Student: The target is an acylphosphatase from an unclassified Reichenbachiella: MSSMEIGKSIIVKGKVQGVFFRASTYEVAERLGLTGWVMNRPDGSVEIEAHGDVADLAELVVWCGTGSEFSHVEEVVASDLLYEPSYDTFEIRY

The starting binder is an antibody Fv: VH: QVQLVQSGAEVKKPGASVKVSCRASGYTVTDSVISWVRQAPGQGLEWMGWILAKKRVKDYSQKLQGRVTMTTDTSTNTVYMELRTLQSDDTAVYYCARDTYSDYYGYYYSSMDVWGQGTTVTVSS VL: DVVMTQSPLSLPVTLGQPASISCRSSQSYQDSRGKTDLNWFQQGPGQSPRRLIYKISERSSGVPDRFSGSGSGTDFTLKISRVEAEDVGVYYCMQNPGFLPTFGGGTKVEIK

Structure prediction before any mutation:
């Protein structure tokens, strides 16, 4: 079984802080075997960098449009990373 | 019958913006992914990005990140692509195309099975 | 990234004769089901592209059976068993791993 690994930068806007969005992202990323991080930004958005199989990353990006149970997602914008990240785990950054 | 009908040709100056529409008929546009693809004169096909309107998710090609915005108007069953800060090498025919997404498998089954007729954008000084 | 390389770039053919177009990907890709979704598109002069083949060998609705696709791994082929006048145009292969469409450079088919 072959896979294509890439990195994605994802910005999530809406009511996405204080609603367990980062914790939910962590759970999804772990299930998908992705590495990287998720953090709250000062402007109220959530920022994610993730690396792994291209199909698993697509699933994460699409999931961000749903978000956590109490979130209200208004927009998700993704793009490929310019660099190849070297993360061992997926972590929540504070 | 499923169709994608695009807005008409545009002539622009460098530095301007263009907004191309893609209206779906025969199905609800939020039920699919819409990709945008452009083709410079005499050149091949270049993917620009896609939008999944149902989930408000967009993925832009790295080359165009920062200059492109894709939006949806669900009341008119229409997707828009806006390209800003136009340069002469943005002269191309711009296409919208329908992709299929399956929630059950998290991956694509039917790539670009329906295409719009194309919108010619000419950028000249 | 996956690079899709087509050959030949230009293919002059005689009406009624077969034509064969090659597409090679820089790396093998399979989805979660172990399948490769290799697509072929036909673009006639002044027209938008039309999908001919998906999943390597499946003909799209309305596509004549003179078109066939084959291949595996990194090597794929589109064949036209008997070229007709309406077959002129540019043919593109494409894979769409994780909604990241990657097109070949195209093969222009012309009648001699």
């Amino acid at each position: 079984m072959s896979s294509m690994e890439i990195g994605k930068s994802i910005i999530v806007k809406g009511k996405v802080q204080g609603v367990f969005f980062r914790a939910s992202t962590y759970e999804v990323a772990e299930r998908l075997g992705l590495t990287g991080w998720v953090m709250n930004r000062p402007d109220g958005s959530v920022e994610i960098e993730a690396h792994g199989d291209v199909a698993d990353l697509a699933e994460l990006v699409v999931w961000c449009g749903t978000g956590s149970e109490f979130s209200h997602v208004e927009e998700v914008v993704a793009s490929d990373l310019l660099y190849e990240p070297s993360y061992d785990t997926f972590e929540i950054r504070y | 019958q499923v169709q994608l009908v695009q807005s008409g040709a545009e002539v622009k100056k460098p530095g301007a913006s263009v907004k191309v529409s893609c209206r779906a008929s025969g199905y609800t546009v939020t039920d699919s992914v819409i990709s945008w693809v452009r083709q410079a004169p005499g050149q091949g096909l270049e993917w620009m990005g896609w939008i999944l309107a149902k989930k408000r998710v967009k993925d832009y090609s790295q080359k165009l990140q920062g200059r492109v915005t894709m939006t949806t108007d669900t009341s008119t069953n229409t997707v828009y692509m806006e390209l800003r800060t136009l340069q002469s090498d943005d002269t191309a025919v711009y296409y919208c195309a329908r992709d299929t997404y399956s929630d059950y498998y998290g991956y694509y089954y039917s790539s670009m099975d329906v295409w719009g007729q194309g919108t010619t954008v000419t950028v000249s000084s | 990234d996956v690079v899709m390389t087509q050959s030949p770039l230009s293919l002059p053919v005689t009406l009624g004769q077969p034509a064969s177009i090659s597409c090679r990907s820089s790396q093998s890709y399979q989805d979660s089901r172990g399948k490769t979704d290799l697509n072929w598109f036909q673009q006639g002069p002044g027209q938008s592209p039309r999908r001919l083949i998906y999943k390597i060998s499946e003909r799209s609705s309305g596509v004549p059976d003179r078109f066939s696709g084959s291949g595996s791994g990194t090597d794929f082929t589109l064949k036209i068993s008997r070229v007709e006048a309406e077959d002129v145009g540019v043919y593109y292969c494409m894979q769409n791993p994780g909604f990241l469409p990657t097109f070949g450079g195209g093969t222009k088919v012309e009648i001699k």

Where do they meet?

Tutor: Along a target strand and the helix beside it. Heavy CDR-H2 and the adjoining framework pair backbone to backbone with target Val76 and Ala78, while the light chain lies by the target's N-terminus and Val54. Numbering is sequential along each chain. The structures are models, so every effect on binding is a prediction, not a measurement.

Student: What does heavy K55R do in CDR-H2?

Tutor: It ranks lower than the starting design, our baseline. Arginine rests against target Val62 as lysine does, but heavy Leu52 loses its contact there, despite some new packing elsewhere. The charge is kept, so the bulkier tip may be a poorer fit.

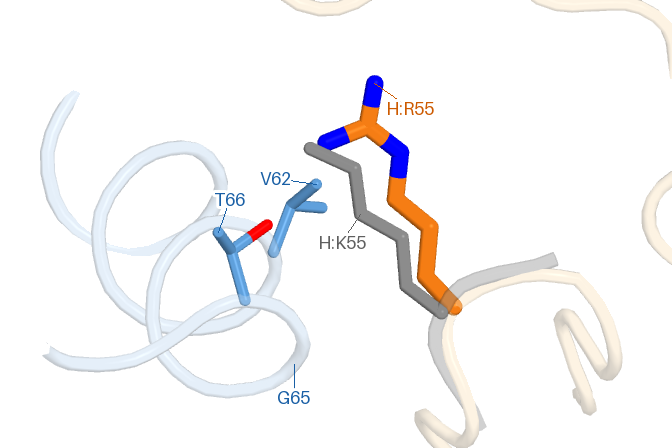
Heavy K55R with target Val62, Gly65 and Thr66, showing the old side chain in gray, the new in orange and target residues in blue. Each close-up shows one of several predicted models, with close polar atoms joined by dashes; the text goes by what most predictions agree on, which may be fewer bonds.

Student: And light G98E, in CDR-L3?

Tutor: Predicted binding is sharply reduced. Glycine just grazes target Val54, Ala55 and Ala58, and with glutamate the complex has no reliable placement. A long, charged side chain probably cannot fit against this nonpolar patch.

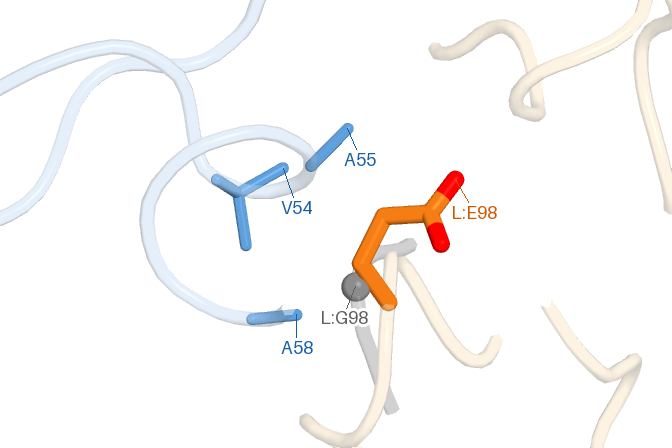
Light G98E with target Val54, Ala55 and Ala58.

Student: How does light Q27T fare in CDR-L1?

Tutor: It is predicted to be neutral. Glutamine only brushes target Ser3 and Met4, and the shorter threonine makes no lasting contact, so little seems to be at stake.

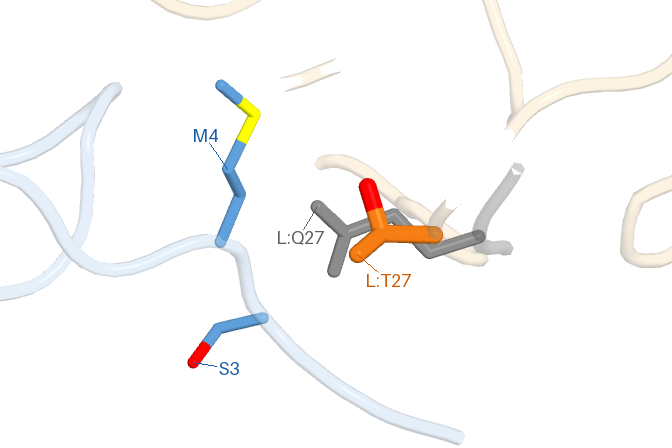
Light Q27T with target Ser3 and Met4.

Student: What about its neighbor, light S28N?

Tutor: Predicted binding is essentially unchanged. Serine has a backbone hydrogen bond to target Ser2, whereas asparagine merely skims Ser2 and Ser3. That bond appears dispensable.

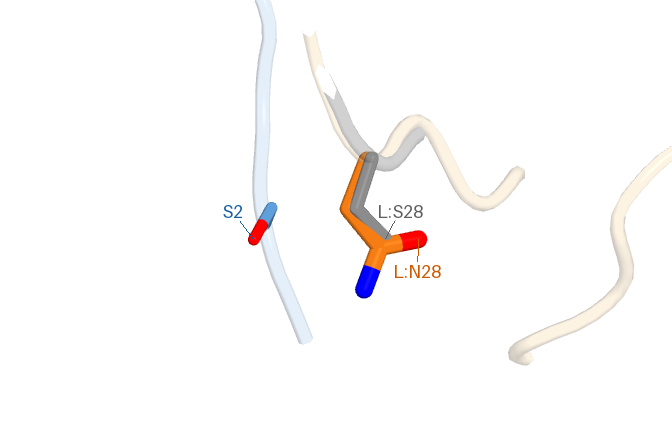
Light S28N with target Ser2.

Student: What happens with heavy Y105G in CDR-H3?

Tutor: It ranks higher and becomes the baseline. Neither residue holds a contact with the target. Heavy Tyr101 loses its packing on target Val62, and light Pro97 settles against target Met4, but that gain also appears with heavy K55R and light Q27T. The contacts don't explain the result, though glycine may let the loop relax.

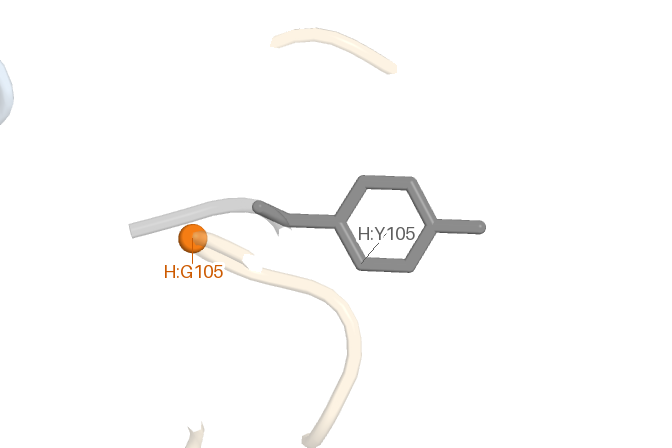
Heavy Y105G, with no target residue near enough to draw.

Student: And light G98E on this baseline?

Tutor: It again ranks far lower. Glycine's close approach to target Val54, Ala55 and Ala58 gives way to an uncertain binding arrangement. The CDR-H3 mutation does not appear to make room for glutamate.

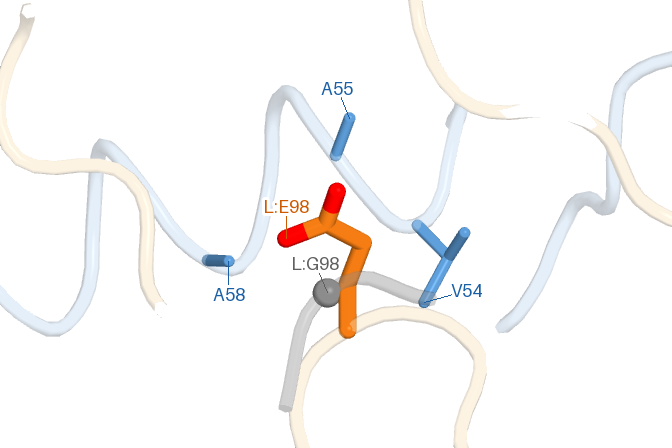
Light G98E with target Val54, Ala55 and Ala58.

Student: Does the charge reversal light K35D matter in CDR-L1?

Tutor: It ranks about level with the baseline. Neither side chain engages the target consistently. Elsewhere, heavy Arg56 gains a hydrogen bond to the backbone of target Val73, while heavy Lys55 loses the one it has to target Thr66 in this baseline.

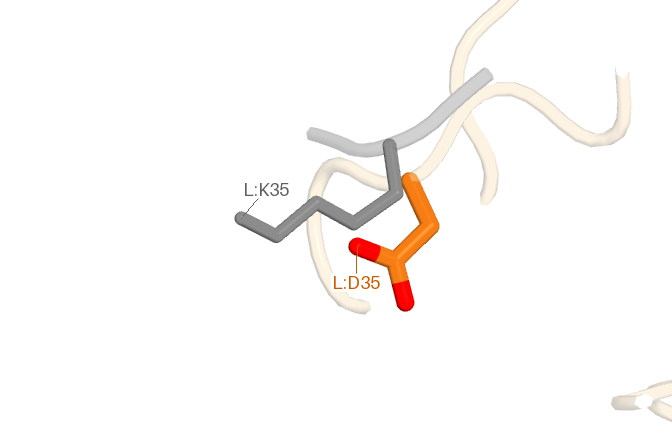
Light K35D, with no target residue near enough to draw.

Student: How about light Q30V in the same loop?

Tutor: The mutation is predicted to be neutral. Glutamine lies against target Met1, while valine only grazes Ser2. The very tip of the target chain may be too mobile to offer much.

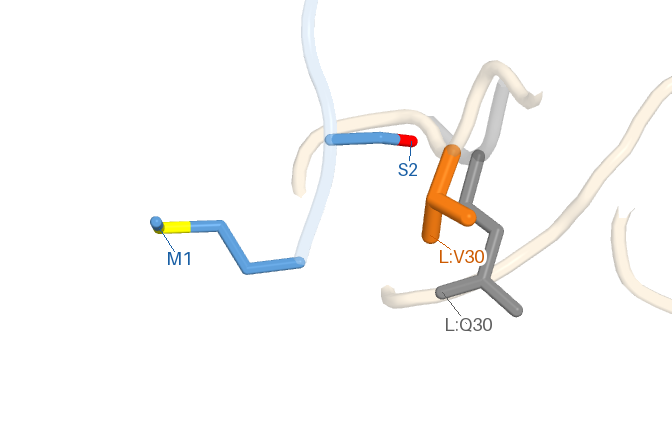
Light Q30V with target Met1 and Ser2.

Student: What does heavy G106P do in CDR-H3?

Tutor: It is predicted to be beneficial, and joins heavy Y105G in the baseline. Glycine has no stable contact, while proline lightly touches target Ala55 and Glu59. Light Pro97 and Leu100 also now pack against target Val54. Proline restricts the backbone, so it may hold the loop in a shape that seats neighboring CDR-L3 better.

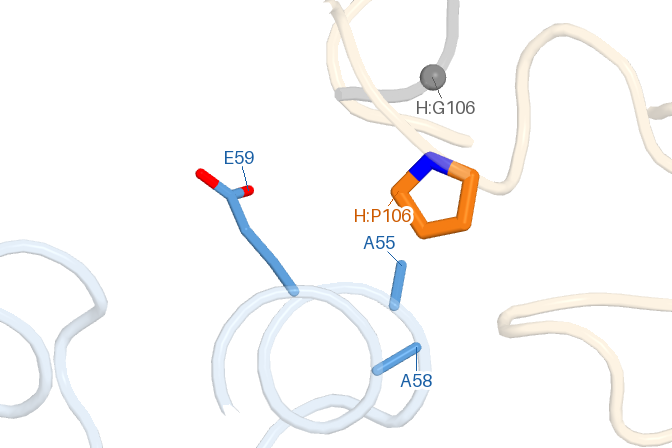
Heavy G106P with target Ala55, Ala58 and Glu59, the old binder overlaid on the new pose.

Student: And light Y29F, in CDR-L1?

Tutor: Predicted binding is reduced. Tyrosine nestles against target Ser3, Met4 and Val54 and hydrogen-bonds to Asp53. Phenylalanine, lacking the hydroxyl, keeps only a faint touch on Met4, and the binder shifts. Light Asp31 now meets target Ala55 and light Ser32 bonds to target Asp53, apparently without making up the loss. The hydroxyl probably anchors the ring.

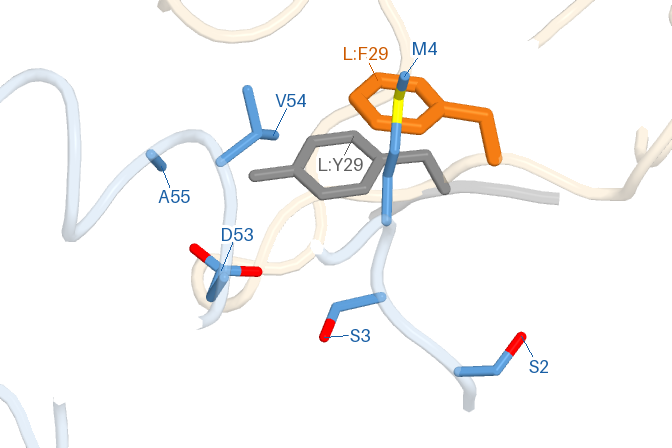
Light Y29F with target Ser2, Ser3, Met4, Asp53, Val54 and Ala55.

Student: What about light F99L in CDR-L3?

Tutor: Predicted binding is unchanged. Neither the ring nor leucine stays in contact with the target, which may be why the swap is tolerated.

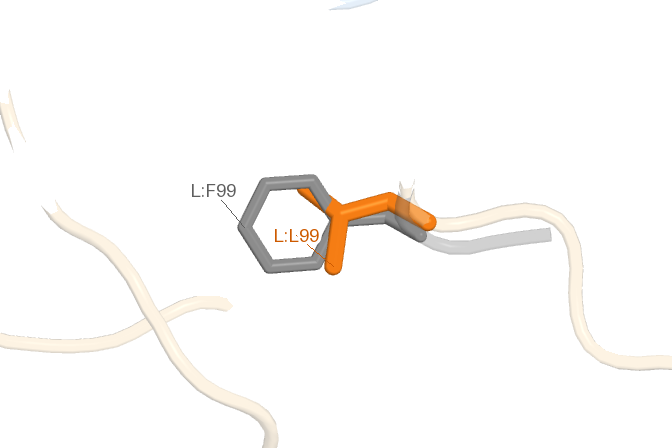
Light F99L, with no target residue near enough to draw.

Student: How does heavy Y104D fare in CDR-H3?

Tutor: It ranks about the same. Trading an aromatic ring for an acid is a big chemical change, but neither has a persistent partner on the target.

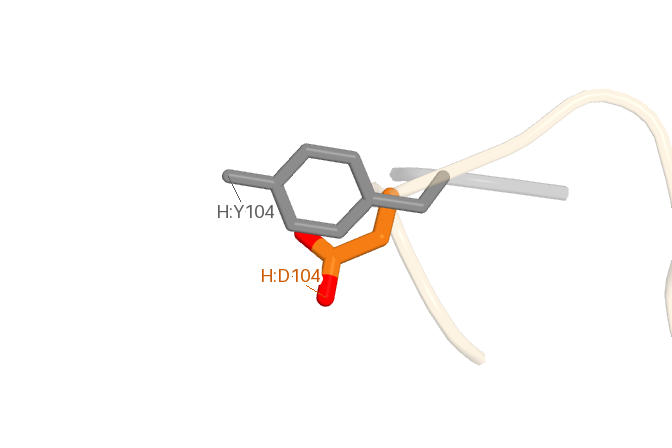
Heavy Y104D, with no target residue near enough to draw.

Student: And heavy L52M, in CDR-H2?

Tutor: That is predicted to be neutral. Methionine covers target Val62 as leucine does, suggesting either greasy side chain serves. Light Phe99 gains contact with target Ala58, while light Pro97 loses it with target Val54.

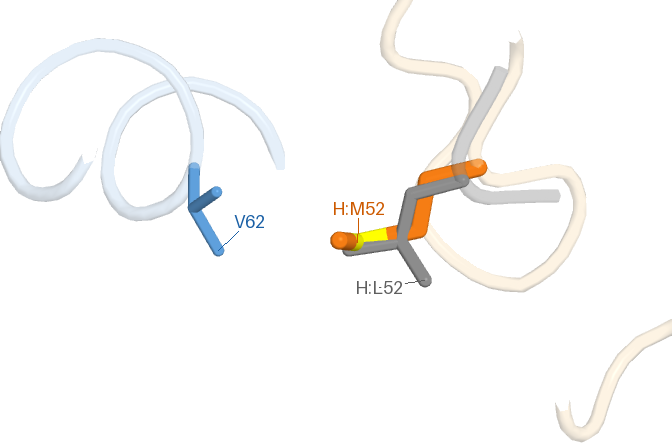
Heavy L52M with target Val62.

Student: What happens with heavy Y101N in CDR-H3?

Tutor: It ranks lower. Tyrosine only brushes target Val62 in this baseline, and asparagine has no regular contact. So small a loss hardly explains the result, though the ring might also support its loop.

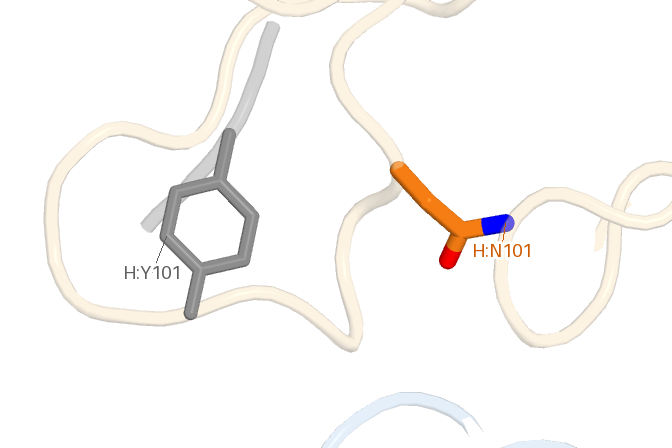
Heavy Y101N, the old binder overlaid on the new pose, with no target residue near enough to draw.

Student: What does heavy D59G do in CDR-H2?

Tutor: It is predicted to be strongly deleterious. Aspartate forms a salt bridge with target Lys8 and sits against Ala78, while glycine scarcely reaches Ala78. Heavy Leu52, heavy Lys55 and light Leu100 also lose their contacts with target Val62, Thr66 and Val54, respectively. Losing the bridge, and perhaps loosening the strand, seems to outweigh any relief from repulsion by nearby target Asp80.

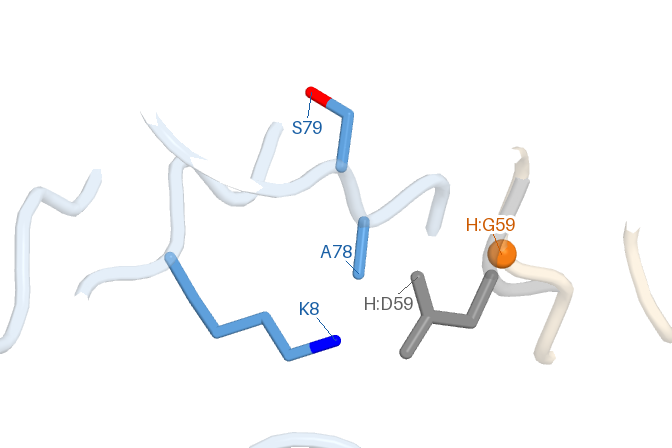
Heavy D59G with target Lys8, Ala78 and Ser79.

Student: And heavy K55S, in the same loop?

Tutor: Predicted binding is greatly reduced. Lysine lies across target Val62 and hydrogen-bonds to Thr66, but serine only grazes Gly65, and heavy Arg56 loses its packing on target Glu74. Since arginine also ranks lower here, the site seems to suit lysine's combination of reach and a compact tip.

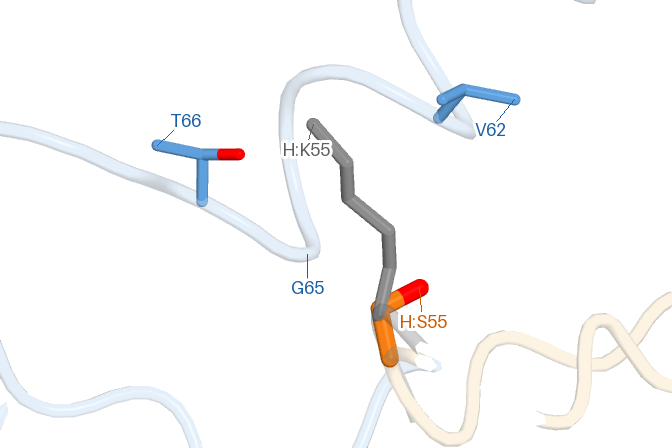
Heavy K55S with target Val62, Gly65 and Thr66.

Student: Which design is best overall?

Tutor: The one with heavy Y105G+G106P, which ranks far above the start and has a confidently predicted interface: VH: QVQLVQSGAEVKKPGASVKVSCRASGYTVTDSVISWVRQAPGQGLEWMGWILAKKRVKDYSQKLQGRVTMTTDTSTNTVYMELRTLQSDDTAVYYCARDTYSDYGPYYYSSMDVWGQGTTVTVSS VL: DVVMTQSPLSLPVTLGQPASISCRSSQSYQDSRGKTDLNWFQQGPGQSPRRLIYKISERSSGVPDRFSGSGSGTDFTLKISRVEAEDVGVYYCMQNPGFLPTFGGGTKVEIK

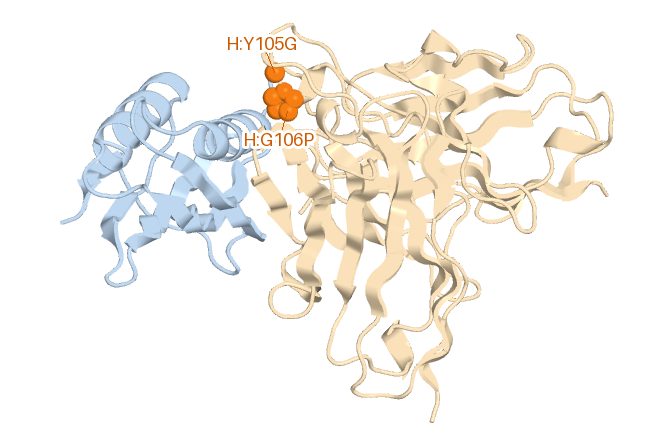
The final complex, with the target in pale blue, the binder in pale orange and the side chains that differ from the start as orange spheres.

Student: So what does this target want from a binder?

Tutor: The predictions favor a strand paired with target Val76 and Ala78, supplied by heavy Arg56, Lys58 and Tyr60. Heavy Val57 adds nonpolar packing and heavy Lys58 a salt bridge to target Glu75, though no design varies these positions. Around that strand, they favor aspartate at heavy 59 for target Lys8, lysine at heavy 55 for target Val62 and Thr66, and leucine or methionine at heavy 52.

At the helix's near end, they favor light Tyr29, with its ring on target Met4 and Val54 and its hydroxyl at Asp53, along with light Gly98, while light Pro97 and Leu100 cover target Val54. In heavy CDR-H3, they favor Tyr101, Gly105 and Pro106, possibly for loop shape more than direct contact.

Light 27, 28, 30, 35 and 99 and heavy 104 tolerate the mutations tried. The predictions argue against glutamate at light 98, phenylalanine at light 29, asparagine at heavy 101, glycine at heavy 59, and arginine or serine at heavy 55.